The target is a protein with a ribosomal eL8/eL30/eS12/Gadd45 domain, a fold often associated with RNA binding. The site considered here consists mainly of a loop and the two helical stretches that flank it, and it offers a mixture of exposed backbone, charged side chains and small nonpolar surfaces.

Target sequence: MITTKQRLLQLLGLAQRASKIVSGEPQVLTAIRTQSAKLVFVGSDSGQATAKKIRDKCHYYQIDITEALSKQELSMALGRKRTVIAVVDQGFAKKMAQLVNQMQTG

The binder is a nanobody, which starts from this sequence: ELQLVESGGGLVQAGGSLTVSCAASGRTFSLYVMGWSRQAPGKERELVAGISSDGYTRYADTVKGRFTISRDNAKNTLYLQMNSLKPEDTAMYYCAASLVWASFLYARYWGQGTQVTVSG

Backbone model:
Amino acid sequence: MITTKQRLLQLLGLAQRASKIVSGEPQVLTAIRTQSAKLVFVGSDSGQATAKKIRDKCHYYQIDITEALSKQELSMALGRKRTVIAVVDQGFAKKMAQLVNQMQTG
Amino acid sequence: ELQLVESGGGLVQAGGSLTVSCAASGRTFSLYVMGWSRQAPGKERELVAGISSDGYTRYADTVKGRFTISRDNAKNTLYLQMNSLKPEDTAMYYCAASLVWASFLYARYWGQGTQVTVSG
Repeated sequence: MITTKQRLLQLLGLAQRASKIVSGEPQVLTAIRTQSAKLVFVGSDSGQATAKKIRDKCHYYQIDITEALSKQELSMALGRKRTVIAVVDQGFAKKMAQLVNQMQTG
Repeated sequence: ELQLVESGGGLVQAGGSLTVSCAASGRTFSLYVMGWSRQAPGKERELVAGISSDGYTRYADTVKGRFTISRDNAKNTLYLQMNSLKPEDTAMYYCAASLVWASFLYARYWGQGTQVTVSG
């Protein structure tokens, strides 16, 4: 039996292999501005300036964003050091958003 | 776990004002994006307003300029001030909590709703 978080991390890895993940702050900002980003992850332990910049752009362009995963969790799922990523596929983004909200937070 | 209870609904005359509140129980209120949705009889539930954990707000076009969402993280309470009410604002109003801005389609926590009825 795997946890909801483990399912989310596996789905992120699958999206990466399907070329549906954009990584790096400049590339994520471009995906936000162009509406290709469907869900943005910012590591929960990211620097405040970086997190605020990404949140402000997502709010402005009406792009979904979550900080439910740490930088370490994002990096483990994607096989590379990652602080911020964008999911650029609606199907993946929908399922990931469902998993994020199913994760235990209390 | 987060539990949400709405209150403050009622009957109000067109052009009037009403504030609805959502009391949250649980230790993690400040982590959530909070929002109000409404559902009128025979219609789909629609987003009314949302507020992020750090205070960014958004509104449905149908309520912009008339409604104000706010939150008090110290009191674990979400508010919706509704001014210049119209009969078409009549609906059950629901409080919701999500870890994902700005869609509440997948919100895990919902209240049971409070009825707002606008006459006139």

Residues are numbered sequentially along each chain, without an antibody numbering scheme. All structures and binding outcomes described here are computed, and none is measured.

In the starting design, the binder's CDR3 lies against the target loop around I65 and the helix bearing K94 and N101. CDR2 meets the other helix, where binder D54 forms a salt bridge with target R55. Each variant is made from the best design so far, and its substitutions are carried forward only if it ranks higher.

The first variant is Y106K+Y109F, in CDR3. Binder Y106 rests against target K94 and Q98 and has a backbone hydrogen bond with N101, while binder Y109 grazes target T105. Compared with the starting design, the variant ranks far lower for predicted binding. It has no reliable modelled pose, so its contacts are unknown. One possibility is that lysine, lacking the ring and sharing the charge of target K94, suits position 106 poorly.

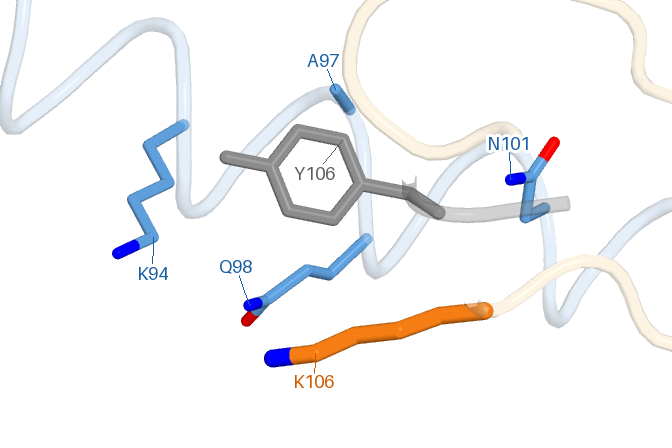
Y106K is shown near target K94, A97, Q98 and N101, with the old side chain in gray, the new one in orange and target residues in blue. Dashes in these pictures mark polar contacts in a single prediction; only those that persist from model to model count as bonds in the text.

Y32N+Y109H replaces tyrosines in CDR1 and CDR3 that each only brush target T105. It yields a binder predicted to grip the target far less firmly than the starting design. The complex cannot be placed with confidence, and such faint original contacts do not explain the loss. Either ring may help to support the binder's own loops.

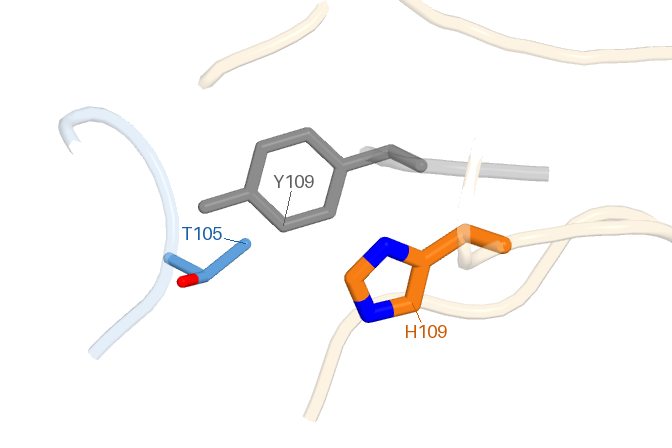
Y109H is shown beside target T105.

L99N+Y106F changes the CDR3 tyrosine that lies on target K94 and Q98, along with a leucine that contacts target V100 and has backbone hydrogen bonds with T66 and N101. If these substitutions are made, binding is expected to be poorer than in the starting design. No dependable pose emerges. The cost could come from putting a polar amide against a nonpolar valine, from removing the tyrosine hydroxyl, or from both.

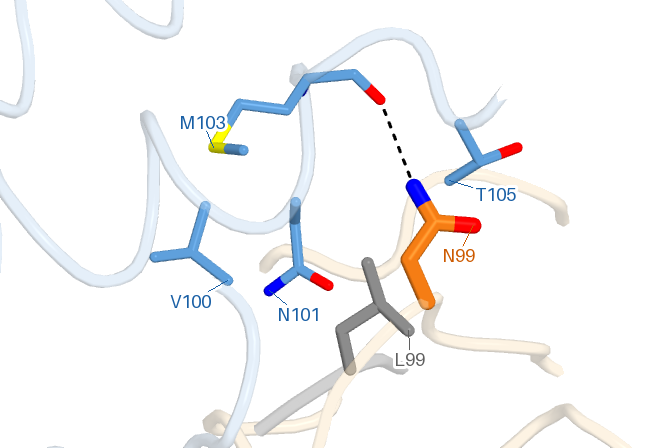
L99N is shown with target V100, N101, M103 and T105.

A102G+L105K alters two CDR3 residues at the margin of the interface: A102 just reaches target D64, and L105 has no lasting contact. Set against the starting design, this variant ranks higher for predicted binding and becomes the best design so far. G102 still only skims target D64, and K105 lightly touches target D64 and Q90. Glycine may ease the turn of the loop, and lysine may suit an exposed position near an acid better than leucine does, but their effects cannot be separated.

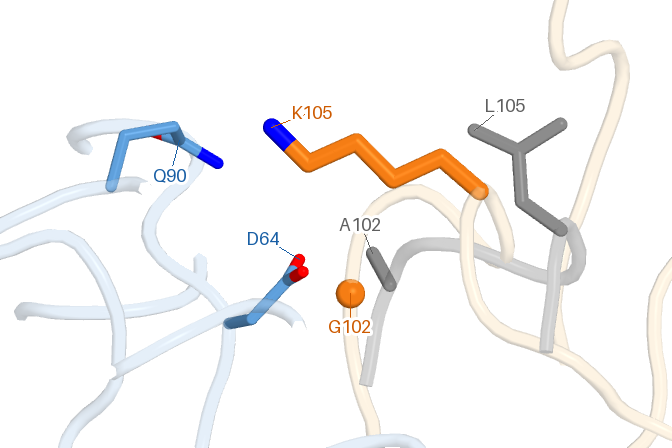
A102G and L105K are shown with target D64 and Q90.

With G102 and K105 in place, the next variant is S98A+Y106R. In CDR3, S98 hydrogen-bonds to target N101. Binder Y106 now lies on target K94 and A97, hydrogen-bonds to Q90 and keeps its backbone bond with N101. The resulting binder is predicted to hold the target far less firmly than the best design so far. A98 hardly reaches target N101, R106 rests on target Q98, and binder S103 loses a backbone hydrogen bond with target D64. Losing several bonds together probably loosens the seating of CDR3.

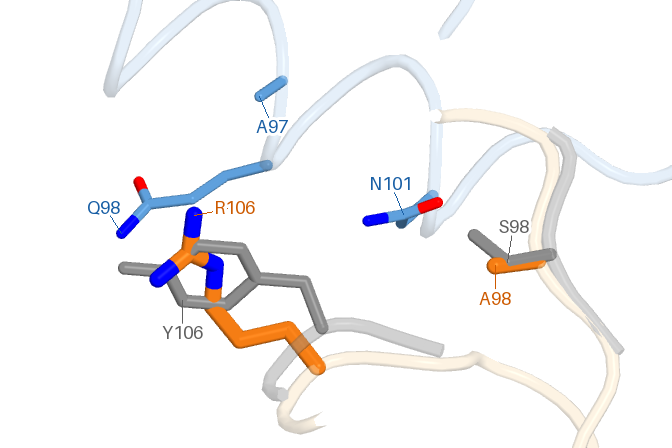
Y106R and S98A are shown with target A97, Q98 and N101, with the old binder superimposed on the new pose.

Y56F+S103L removes two hydroxyl groups. Y56, in CDR2, has only a glancing contact with target D56, whereas S103, in CDR3, has both backbone and side-chain hydrogen bonds with target D64. With these changes, modelled binding is poorer than that of the best design so far. F56 lies against target H59, L103 against target D64, and binder D54 gains packing with target R55. The added packing apparently fails to repay the lost hydrogen bonds, and leucine is generally a poor partner for a carboxylate.

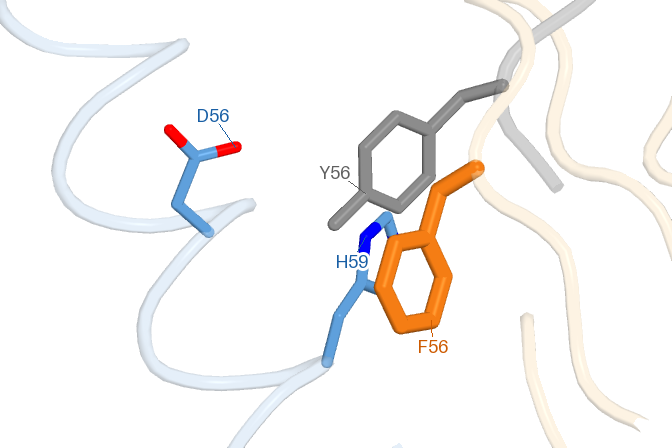
Y56F is shown with target D56 and H59.

W101Q+Y106W changes two aromatic residues of CDR3. W101 presses on target I65 and pairs with it backbone to backbone, while Y106 engages target Q90, K94, A97 and N101. The variant ranks below the best design so far for predicted binding. Q101 keeps both kinds of contact with target I65. W106 covers target K94, A97 and Q98 and retains the bond with N101, but lacks the one to Q90. That missing bond, or the smaller nonpolar surface at position 101, may account for the decline.

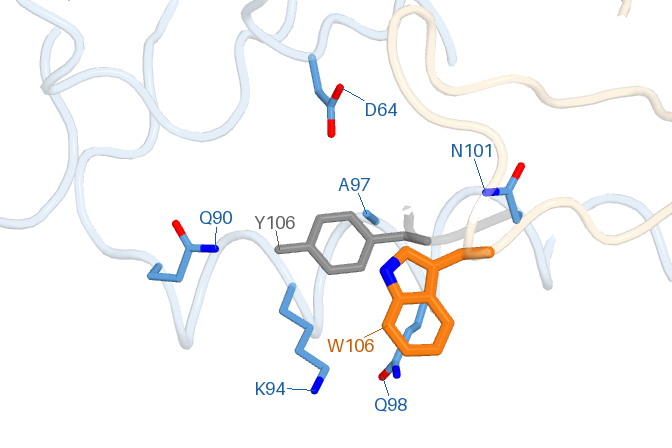
Y106W is shown among target D64, Q90, K94, A97, Q98 and N101.

S98Q+S103R lengthens the two CDR3 side chains that hydrogen-bond to target N101 and D64, respectively. It yields a binder expected to grip less firmly than the best design so far. Q98 and binder V100 now lean on target N101, and R103 forms a salt bridge with target D64. Short hydrogen-bonding side chains seem to fit this closely apposed loop better, even when a longer one brings a complementary charge.

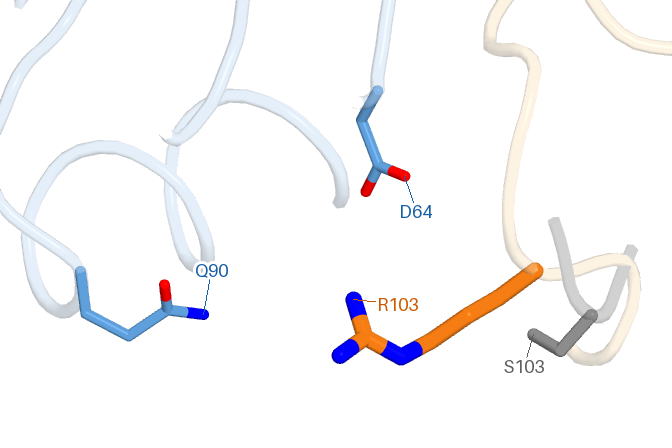
S103R is shown with target D64 and Q90, with the old binder overlaid on the new pose.

In Y56R+R108E, both original residues make only light contact, Y56 of CDR2 with target D56 and R108 of CDR3 with target N101 and Q102. If this pair is introduced, binding is predicted to be poorer than in the best design so far. E108 settles against target N101. R56 forms a salt bridge with target D56 but also comes close to target K52, so repulsion may offset the attraction on this helix of mixed charge. The charge reversal at position 108 could contribute too.

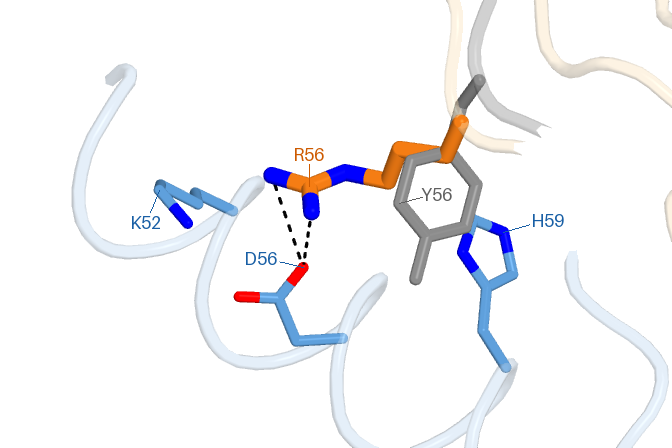
Y56R is shown with target K52, D56 and H59.

R27Y+R58I replaces two arginines. R27, in CDR1, has no persistent target contact, and R58, in CDR2, grazes target H59 and Q62. Against the best design so far, the variant ranks far higher for predicted binding, and both substitutions are carried forward. Y27 likewise has no persistent contact, but I58 sits against target H59, and binder Y56 gains a hydrogen bond to the backbone of target D56. A compact nonpolar side chain plausibly fits the histidine ring better and lets CDR2 settle, although an indirect effect of Y27 cannot be excluded.

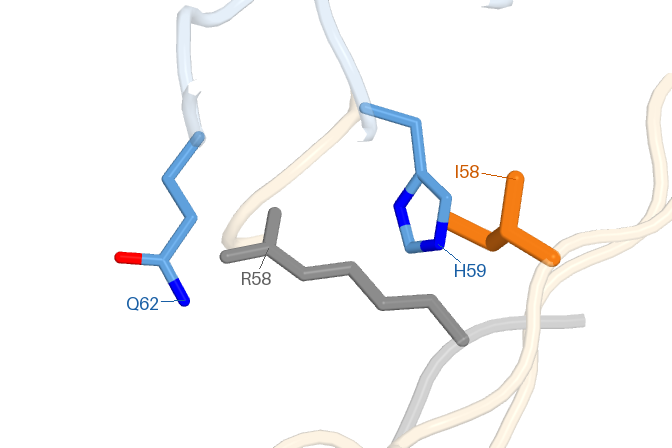
R58I is shown with target H59 and Q62.

I58R+W101F exchanges the isoleucine resting on target H59 and the tryptophan that now spans target R55 and I65. The product is predicted to hold the target less firmly than the best design so far. R58 lies against target Q62. F101 keeps the backbone pairing with target I65, but its ring meets H59 in place of R55 and I65. Binder Y56 also shifts to target H59 and gives up its packing and hydrogen bonds with target D56. This suggests that binder positions 56, 58 and 101 fit the helix as a group.

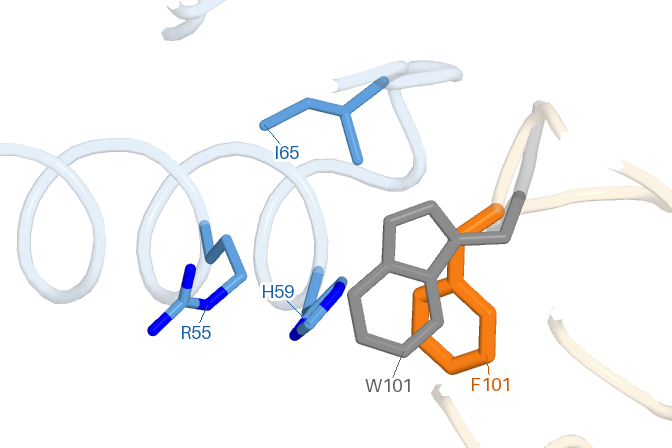
W101F is shown with target R55, H59 and I65.

Y27H+I58R again replaces the isoleucine on target H59, this time together with the CDR1 tyrosine that has no regular partner. With these substitutions, binding is expected to be poorer than in the best design so far. H27 brushes target T105, R58 lies on target H59, and binder Y56, Y106 and R108 gain contacts. However, Y56 loses its bond to the backbone of target D56, and both Y56 and W101 come away from target R55. Both returns to arginine lose that backbone bond, which supports a role for I58 without isolating it.

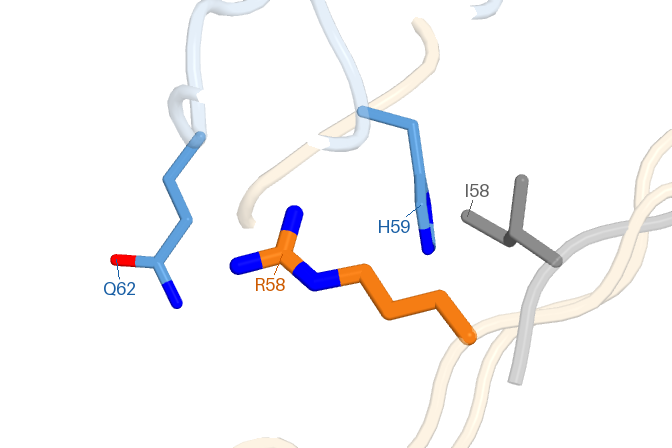
I58R is shown with target H59 and Q62.

Y27L+L99I changes the same CDR1 tyrosine and the CDR3 leucine that touches target V100 and has backbone bonds with T66 and N101. Relative to the best design so far, it ranks far lower for computed binding. L27 just reaches target G106, I99 keeps the leucine's contacts and adds target Q104, and binder V100 gains contacts with target N101. These contacts do not explain the result. Isoleucine branches closer to the backbone and might strain CDR3, or the ring at position 27 might support the binder's own structure.

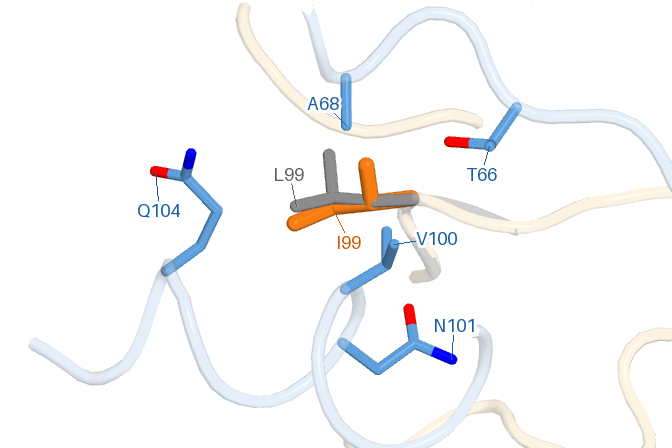
L99I is shown with target T66, A68, V100, N101 and Q104.

Y59S+Y109N removes two peripheral rings: Y59 of CDR2 skims target H59, and Y109 of CDR3 skims target T105. It yields a binder predicted to grip far less firmly than the best design so far. S59 has no stable contact, and N109 remains marginal at target T105. Elsewhere, binder Y56 and W101 shift toward target H59, losing contacts with target D56 and R55, respectively. One or both tyrosines may therefore help to position the residues that meet the target.

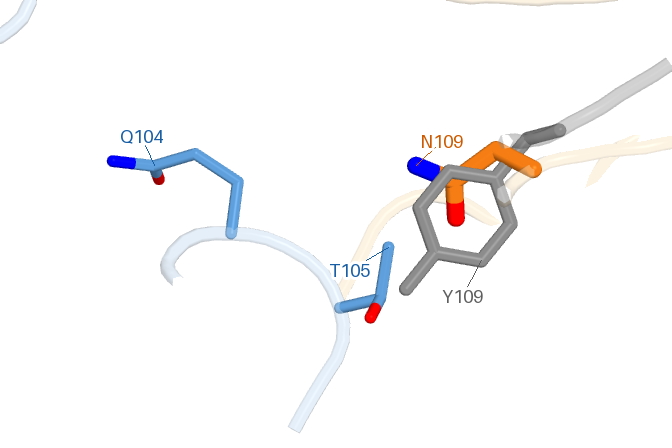
Y109N is shown with target Q104 and T105.

S98K+Y106A replaces the CDR3 serine bonded to target N101 and the tyrosine that engages target Q90, K94, A97 and N101. If both are changed, predicted binding is far poorer than in the best design so far. The pose is too uncertain to assign contacts. Alanine probably leaves the helix surface uncovered, and lysine may be too long for the serine's place.

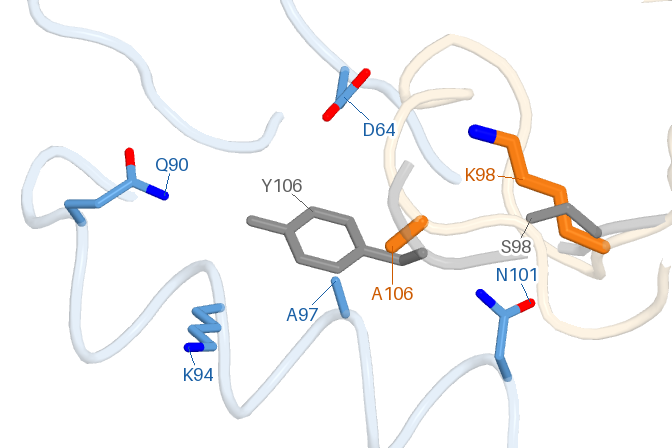
Y106A and S98K are shown with target D64, Q90, K94, A97 and N101, with the variant superimposed on the earlier design's pose.

Y32A+S103N changes a CDR1 tyrosine that now lacks any consistent target contact and the CDR3 serine bonded to target D64. The variant ranks lower for predicted binding than the best design so far. A32 grazes target Q104, and N103 scarcely meets target D64, which instead forms a salt bridge with binder K105. Binder L99 and V100 gain contacts, but W101 leaves target R55 and Y106 loses its bond to target Q90. The serine's bonds may help keep CDR3 in register, though removal of the CDR1 ring could also matter.

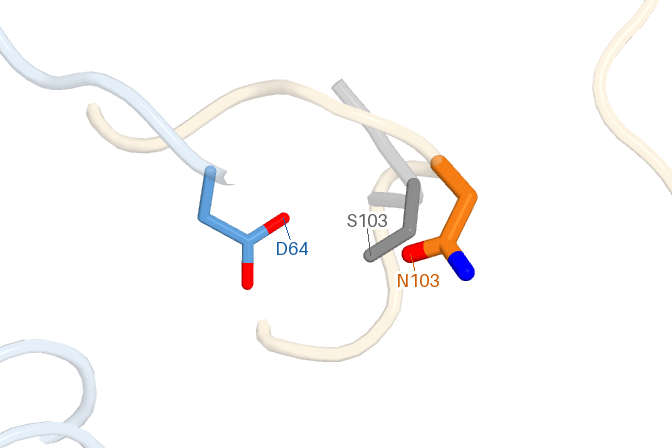
S103N is shown beside target D64.

The best design overall carries R27Y+R58I+A102G+L105K. It ranks far above the starting design for predicted binding, and its interface is modelled with moderate confidence.

Its sequence is: ELQLVESGGGLVQAGGSLTVSCAASGYTFSLYVMGWSRQAPGKERELVAGISSDGYTIYADTVKGRFTISRDNAKNTLYLQMNSLKPEDTAMYYCAASLVWGSFKYARYWGQGTQVTVSG

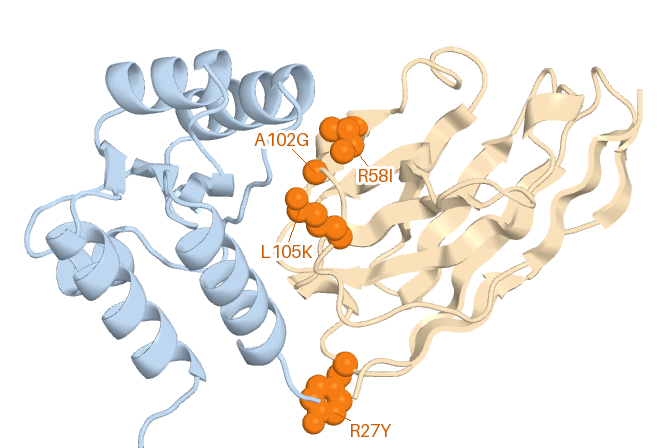
The whole final complex is shown with the target in pale blue, the binder in pale orange and the side chains that differ from the start as orange spheres.

Against this target, the predictions favor a CDR3 held by backbone hydrogen bonds, from binder L99 to target T66 and N101 and from binder W101 to target I65. Around these, they favor small hydroxyl side chains at binder positions 98 and 103, facing target N101 and D64, and nonpolar ones at 99 and 100, covering target V100 and A97. Tryptophan at 101 spans target R55 and I65, while tyrosine at 106 offers a ring to target K94 and A97 and a hydrogen bond to Q90. In CDR2, the preferred arrangement has an acid at 54 for target R55, tyrosine at 56 for target D56, and a compact nonpolar residue at 58 for target H59. Binder Y27, G102 and K105 accompany the gains despite little or no direct contact.

Because the substitutions come in pairs, each single-position preference is an inference. Within that limit, the predictions argue against replacing binder Y106 or W101, even with other aromatics, against enlarging the two serines, and against trading the peripheral tyrosines at 32, 59 and 109 for smaller residues. They also give no reason to exchange a well-placed hydrogen bond for a salt bridge or extra packing.